A tyrosine on one strand of the target, a DUF1794 domain-containing protein from Bacteroidota, sits in a hydrophobic patch fringed with charged side chains. A 68-residue minibinder lays its second helix across this patch. All structures here are computational predictions, and every outcome is calculated from the modelled interface rather than measured.

Target sequence: MKRQIFVIILLIYFQPAYSQGNTFYQFDFLIGNWVGSGVDIDKNKSEISASYSYTMGNTYIEVNHHSEIEKKNKKFKNEVHDDWGMISYDKQRGVYIYRQFNIEGYYNQFILIDSLSNENTIVFESEQTENFLTEGKFRLIVKKINNFEIETFLDLVSTGKEISYGKNKLIKEE

Starting binder: MEKVILSEEQEERVKRIFKKVLKDEIGIDEDYSEIGRVAKALLYAYADESDEELEKEARKLVKKLKKL

The two are predicted to dock like this:
């Protein structure tokens, strides 16, 4: 009986302390390393790895994605896409910002859309780009399936319409 | 907001017009880059428009690709 009370108290104590004072607690399920695969609108298949980690004293979440797209046409090199960035909180605007830099030289700045997000869904929408198309907006949607599985989507938004550009299924490593 | 759902015919029509415009404006048959594929995908929002309107929008997108 006392041992059960100790375990329950430890779990309760541990959970509140873990979440308290954490500006990024809604992203905690993402922290770690992920592997999986994706399919885009043109039926291209990709192998994906990603990582999300706290950095600089938990001031930011560093984000890395690596994908390799299988090329069916032997005239073309295998396609590798890398992006890197950080999720930050802008206190003045009261928004989470994801800044993403691509290996191709593209830059995309996204803000979290609170009205479309919840415990199991994170929606980022582009607000600024460099060296990329300015037509439309890009949505990065992350859906939590469980503690070790997520689905991610890239949607294009143009002229009041949504275009499903790609979907990935990722499993947490470890 | 309306989700784009294309028939095979609509998808092939958009791809055909985009390919034509790529050839006309840039001189290539396909653009396999990520930004080129995104430009093509944005054109699916116009899949219900006339050939004339679809080609007009495709030219706008491809001209911007030339600058990037």
């Amino acid at each position: 009986m006392k041992r059960q009370i100790f375990v329950i108290i430890l779990l309760i104590y541990f959970q509140p302390a873990y979440s308290q004072g954490n500006t990024f607690y809604q992203f905690d399920f993402l922290i770690g390393n992920w592997v999986g695969s994706g399919v885009d609108i043109d039926k291209n298949k990709s192998e994906i790895s990603a990582s999300y980690s706290y950095t600089m004293g938990n001031t930011y979440i560093e984000v890395n994605h690596h994908s390799e797209i299988e090329k069916k046409n032997k005239k073309f090199k295998n396609e590798v896409h890398d992006d890197w960035g950080m999720i930050s909180y802008d206190k003045q605007r009261g928004v989470y910002i994801y800044r993403q830099f691509n290996i191709e030289g593209y830059y995309n700045q996204f803000i979290l859309i609170d009205s479309l997000s919840n415990e199991n869904t994170i929606v980022f929408e582009s607000e600024q780009t460099e060296n990329f198309l300015t037509e439309g907006k890009f949505r990065l949607i992350v859906k939590k399936i469980n503690n070790f599985e997520i689905e991610t989507f890239l949607d294009l938004v143009s002229t009041g319409k949504e275009i499903s550009y790609g979907k990935n299924k990722l499993i947490k490593e470890e | 907001m309306e989700k784009v759902i294309l028939s095979e015919e609509q998808e092939e029509r958009v791809k055909r017009i985009f390919k034509k415009v790529l050839k006309d404006e840039i001189g290539i048959d396909e653009d396999y880059s990520e930004i080129g594929r995104v430009a093509k995908a944005l054109l699916y929002a116009y899949a219900d428009e006339s050939d004339e309107e679809l080609e007009k929008e495709a030219r706008k997108l491809v001209k911007k690709l030339k600058k990037l």

Each candidate is compared with the reference, the best design so far, and only a predicted gain carries edits forward. Residues belong to the binder unless marked as the target's.

Q: What happens with Ala41 to Pro, in the second helix?

A: A large predicted loss. Alanine rests against target Tyr165. Proline keeps that contact and adds target Ile41, but binder Ile35 loses target Tyr106 and Phe132. Proline lacks the amide hydrogen a helix relies on, so it may distort this one.

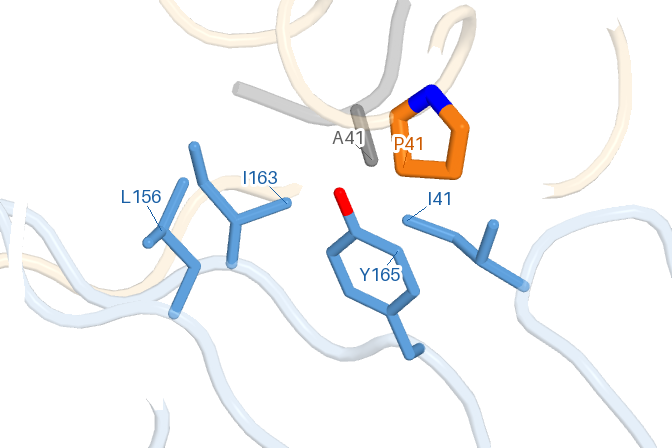
Ala41 to Pro, with the old side chain gray, the new one orange, and target Ile41, Leu156, Ile163 and Tyr165 blue. Dashes in these pictures mark polar contacts in a single prediction; the description keeps to bonds found in a majority of the models.

Q: How does Val4 to Leu fare in the N-terminal loop?

A: It brings a predicted loss. The backbone hydrogen bond to target Glu162 survives, but where valine nestles against target Lys161, Glu162 and Ile163, leucine lies against only the last. Valine's beta-branched shape probably suits this strand-like pairing better.

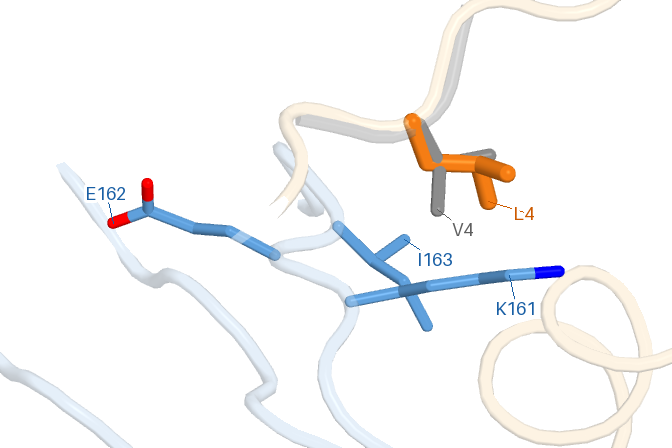
Val4 to Leu beside target Lys161, Glu162 and Ile163.

Q: What about Ile35 to Tyr with Val38 to Ile, both in the second helix?

A: The prediction is about level, so the reference stays. Both positions give up target Leu133. In exchange, Tyr35 reaches target Glu104 and hydrogen bonds to the backbone of target Asn131, while Ile38 meets target Leu156. These trades may cancel out.

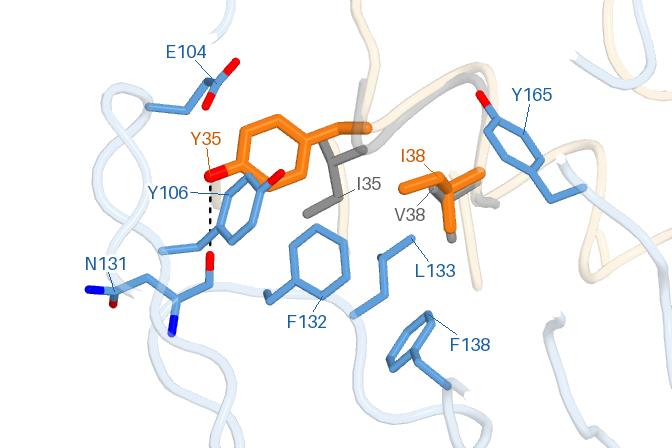
Ile35 to Tyr and Val38 to Ile among target Tyr106, Asn131, Phe132, Leu133 and Tyr165.

Q: What follows from Leu42 to Lys in the second helix and Lys64 to Tyr in the third?

A: This candidate shows a predicted loss. Lys42 hydrogen bonds to the backbone of target Glu135 but lacks leucine's contact with target Leu156. Tyr64 swaps a salt bridge with target Glu135 for a hydrogen bond to the backbone of target Phe132. A charge by the hydrophobic patch may be costly, though neither edit is tested alone.

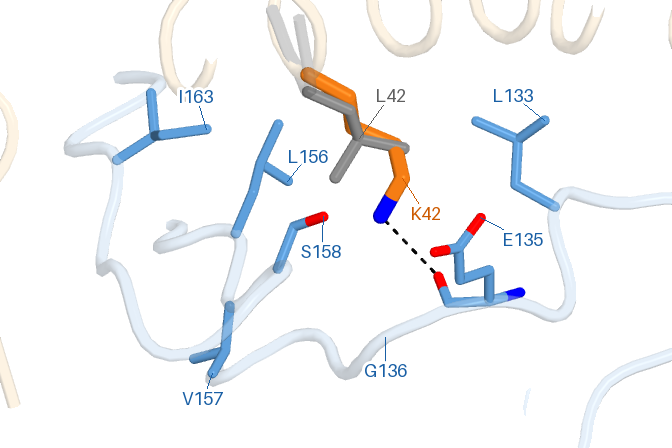
Leu42 to Lys near target Leu133, Glu135 and Leu156.

Q: How do Tyr32 to Arg, in a loop, and Tyr44 to Glu, in the second helix, fare together?

A: Essentially no predicted change, and neither is kept. Arg32 leaves target Phe76 and sits near the like-charged target Lys71. Glu44 only grazes target Ile41, which tyrosine leans on. A new salt bridge from Arg37 to target Asp40 may compensate.

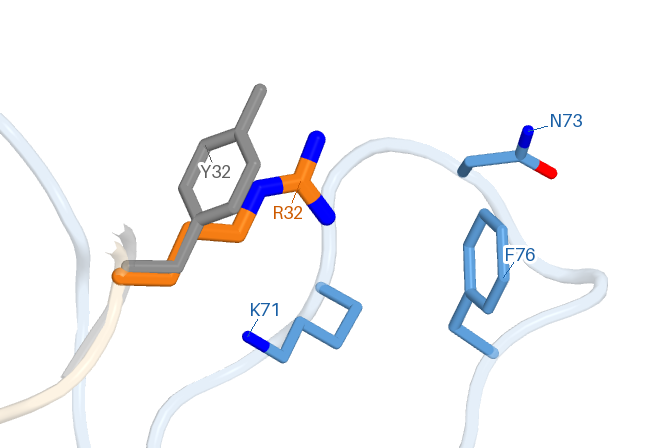
Tyr32 to Arg near target Lys71, Asn73 and Phe76.

Q: What comes of Glu2 to Leu, near the N-terminus, with Ala41 to Met?

A: The predicted loss is large. Leu2 keeps its backbone hydrogen bonds but loses target Lys161. Met41 adds target Ile41 and Leu156, while Val38 loses target Leu133 and Tyr165. The longer side chain may prop the helix away from the patch.

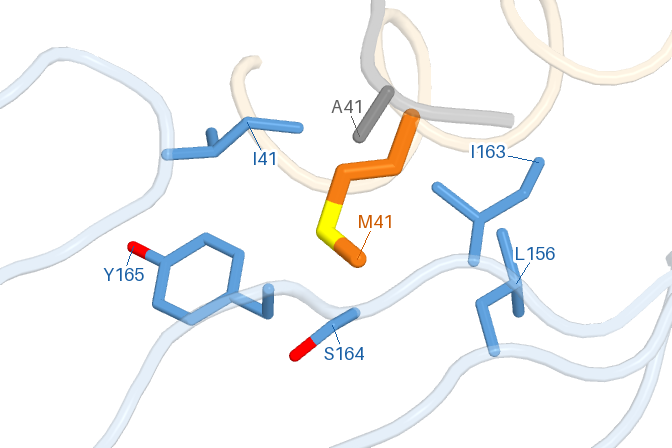
Ala41 to Met among target Ile41, Leu156 and Tyr165.

Q: What about Tyr32 to Asp with Tyr44 to Gln?

A: A predicted gain, and both edits enter the reference. Asp32 retains target Phe76 and forms a salt bridge with target Lys71, despite lying near target Glu79. Gln44 only brushes target Ile41 and Ile163. The new charge pair is a plausible cause, but its effect is not isolated.

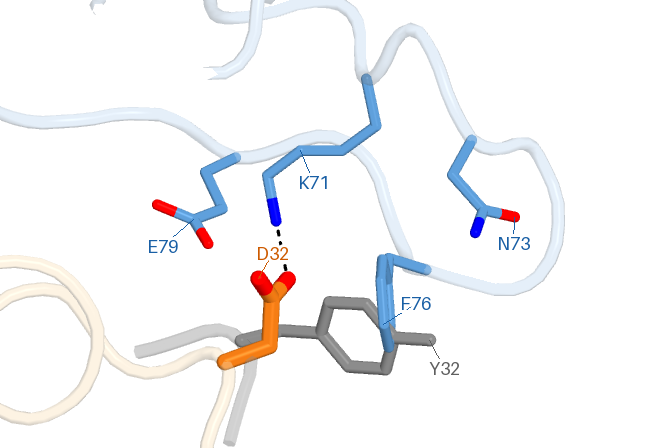
Tyr32 to Asp near target Lys71, Phe76 and Glu79.

Q: How does Gln44 to Met fare with Leu68 to Ala, at the C-terminus?

A: Together they give a predicted loss. Met44 settles against target Ile41, but Ala68 gives up leucine's contacts with target Asn131 and Phe132. The missing packing may outweigh the addition.

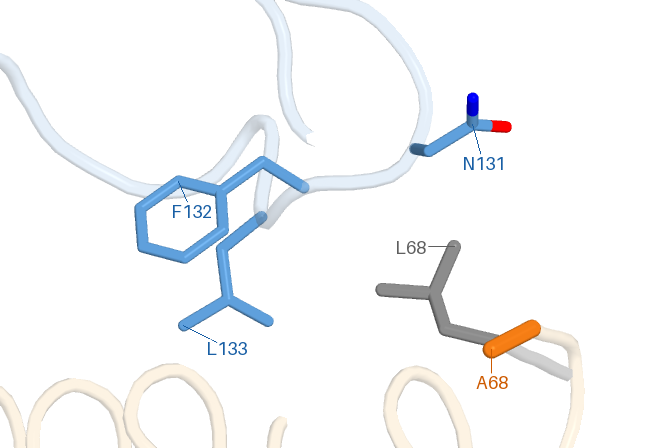
Leu68 to Ala beside target Asn131, Phe132 and Leu133.

Q: What does Ala45 to Asp do in the second helix?

A: It causes a large predicted loss. Alanine's backbone hydrogen bonds to target Lys161, whereas this candidate cannot be placed reliably on the target. Perhaps a larger, charged group cannot fit so near the strand.

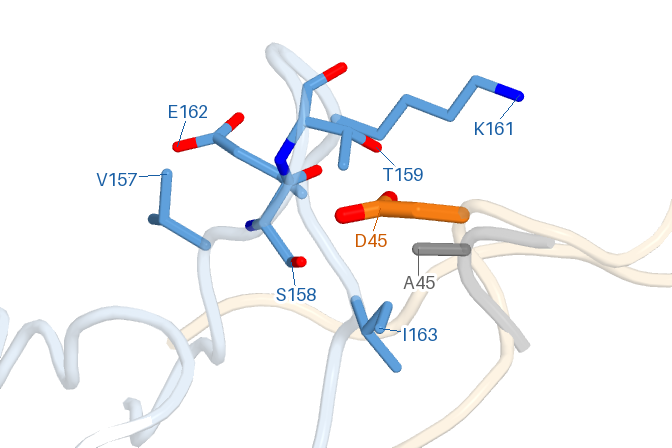
Ala45 to Asp, laid onto the reference's pose, near target Ser158, Lys161 and Ile163.

Q: And Gln44 to Glu with Ala45 to Pro?

A: Again the predicted loss is large. With no dependable placement, contacts cannot explain it. Glu44 appears tolerated in an earlier candidate, so suspicion falls on proline disturbing the helix.

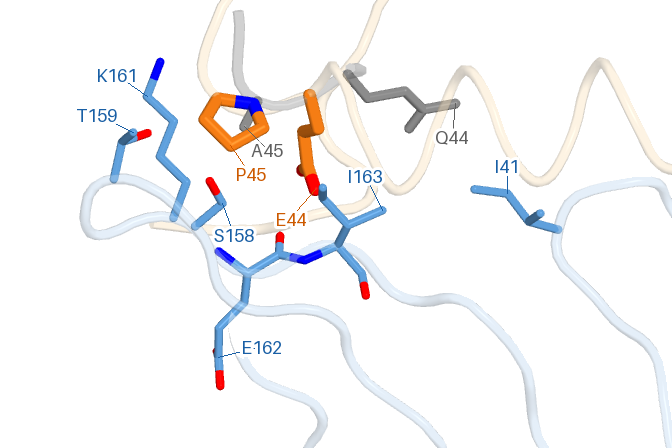
Gln44 to Glu and Ala45 to Pro, laid onto the reference's pose, near target Ile41, Lys161 and Ile163.

Q: What happens with Asp31 to Arg, in the loop before the second helix?

A: The prediction hardly moves, and the reference stands. Neither side chain touches the target consistently, which may explain the tolerance, although Glu30 and Asp32 lose target Phe76.

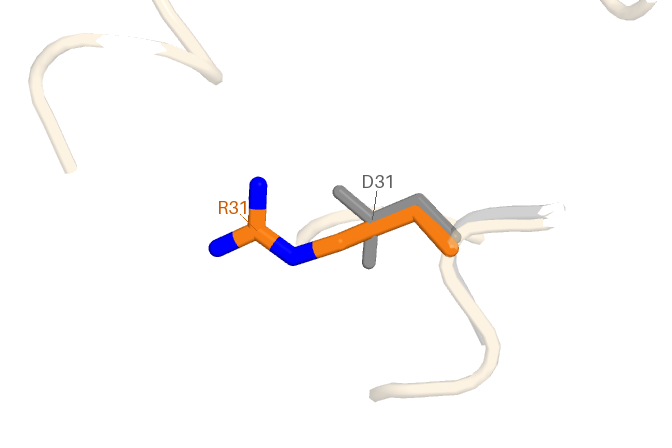
Asp31 to Arg, with no target residue near enough to draw.

Q: How does Lys64 to Glu fare in the third helix?

A: It earns a predicted gain and joins the reference. Lysine's salt bridge with target Glu135 disappears, but glutamate hydrogen bonds to both the backbone and side chain of target Thr134. Tyr46 now hydrogen bonds to target Glu135. This network appears to suit the target loop better.

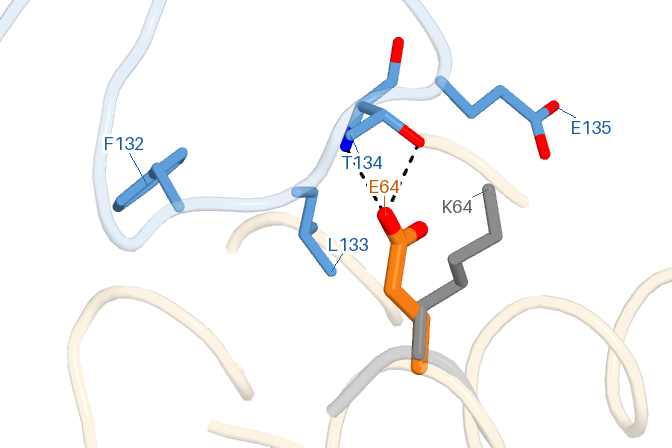
Lys64 to Glu beside target Leu133, Thr134 and Glu135.

Q: What follows from Lys3 to Arg, in the N-terminal loop, with Ile35 to Lys?

A: A predicted gain carries both edits forward. Arg3 keeps lysine's salt bridge with target Asp155, adds one with target Glu162 and hydrogen bonds to target Ser164. Lys35 retains target Phe132 but loses target Tyr106 and Leu133. Arginine's broad charged tip may contribute, though the edits are not separated.

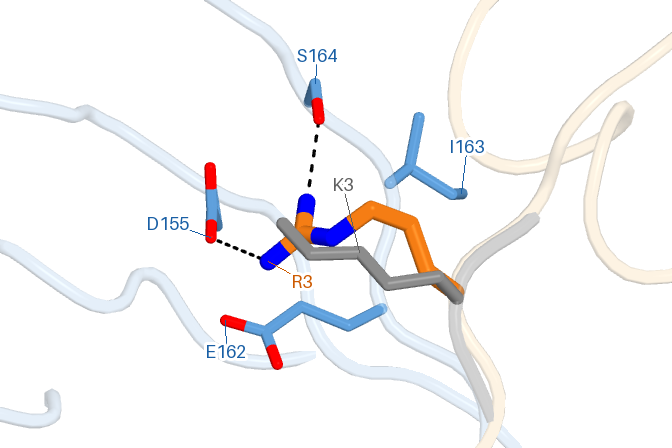
Lys3 to Arg beside target Asp155, Glu162 and Ser164.

Q: What about Ala41 to Met with Leu68 to Ile?

A: The result is a large predicted loss. Ile68 keeps leucine's partners. Met41 again adds target Ile41 and Leu156 while Val38 loses target Tyr165, a repeat that suggests crowding at binder position 41.

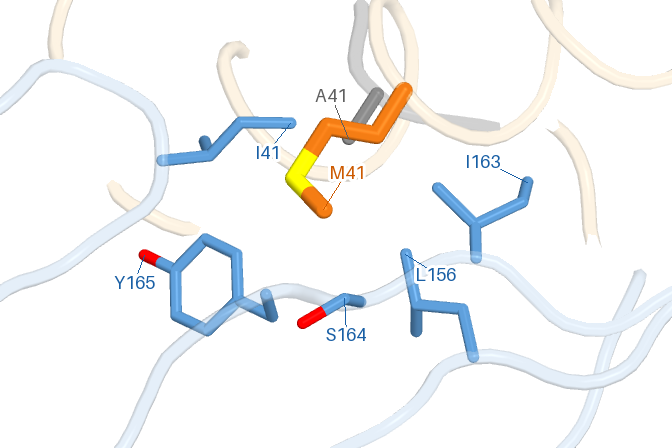
Ala41 to Met near target Ile41, Leu156, Ile163 and Tyr165.

Q: How do Met1 to Phe, at the N-terminus, and Ala39 to Leu, in the second helix, fare?

A: They produce a large predicted loss. Phe1 trades target Glu162 for target Arg139. Leu39 lacks alanine's faint contact with target Leu133, which Val38 also loses. Added bulk may shift the helix, but either edit could be responsible.

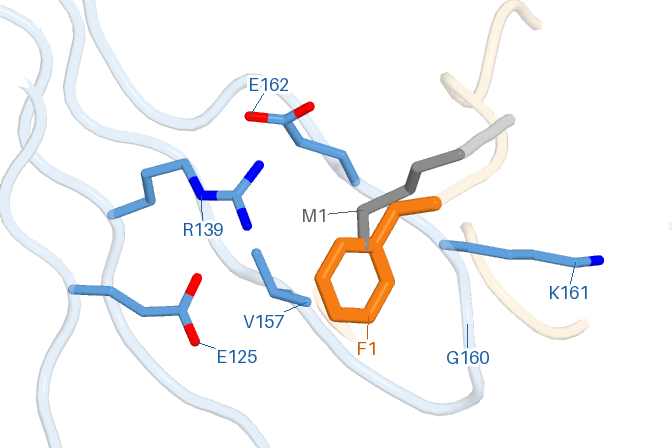
Met1 to Phe near target Arg139, Val157, Lys161 and Glu162.

The best design, a large predicted gain over the start, carries Lys3 to Arg, Tyr32 to Asp, Ile35 to Lys, Tyr44 to Gln and Lys64 to Glu.

Final binder: MERVILSEEQEERVKRIFKKVLKDEIGIDEDDSEKGRVAKALLQAYADESDEELEKEARKLVKELKKL

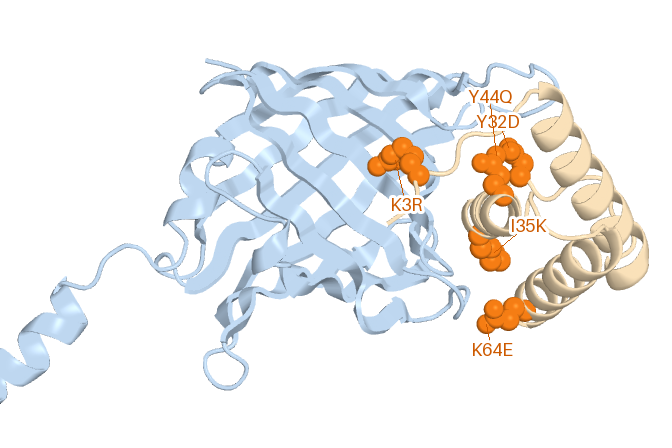
The final complex, with the target pale blue, the binder pale orange and the changed side chains as orange spheres.

The predictions favor a compact hydrophobic face on the second helix: Val38 and Ala41 against target Tyr165, Leu42 against target Leu156, and Ala45 beside target Lys161. They also favor keeping Val4 along the target strand and, probably, a sizeable hydrophobic residue at position 68. Around the rim, the preferred designs place Arg3 by target Asp155 and Glu162, Asp32 by target Lys71, and Glu64 by target Thr134. Positions 31, 35 and 44 appear more forgiving. The predictions argue against proline or larger side chains at positions 41 and 45 and, less certainly, against charge at 42 or added bulk at 1 and 39.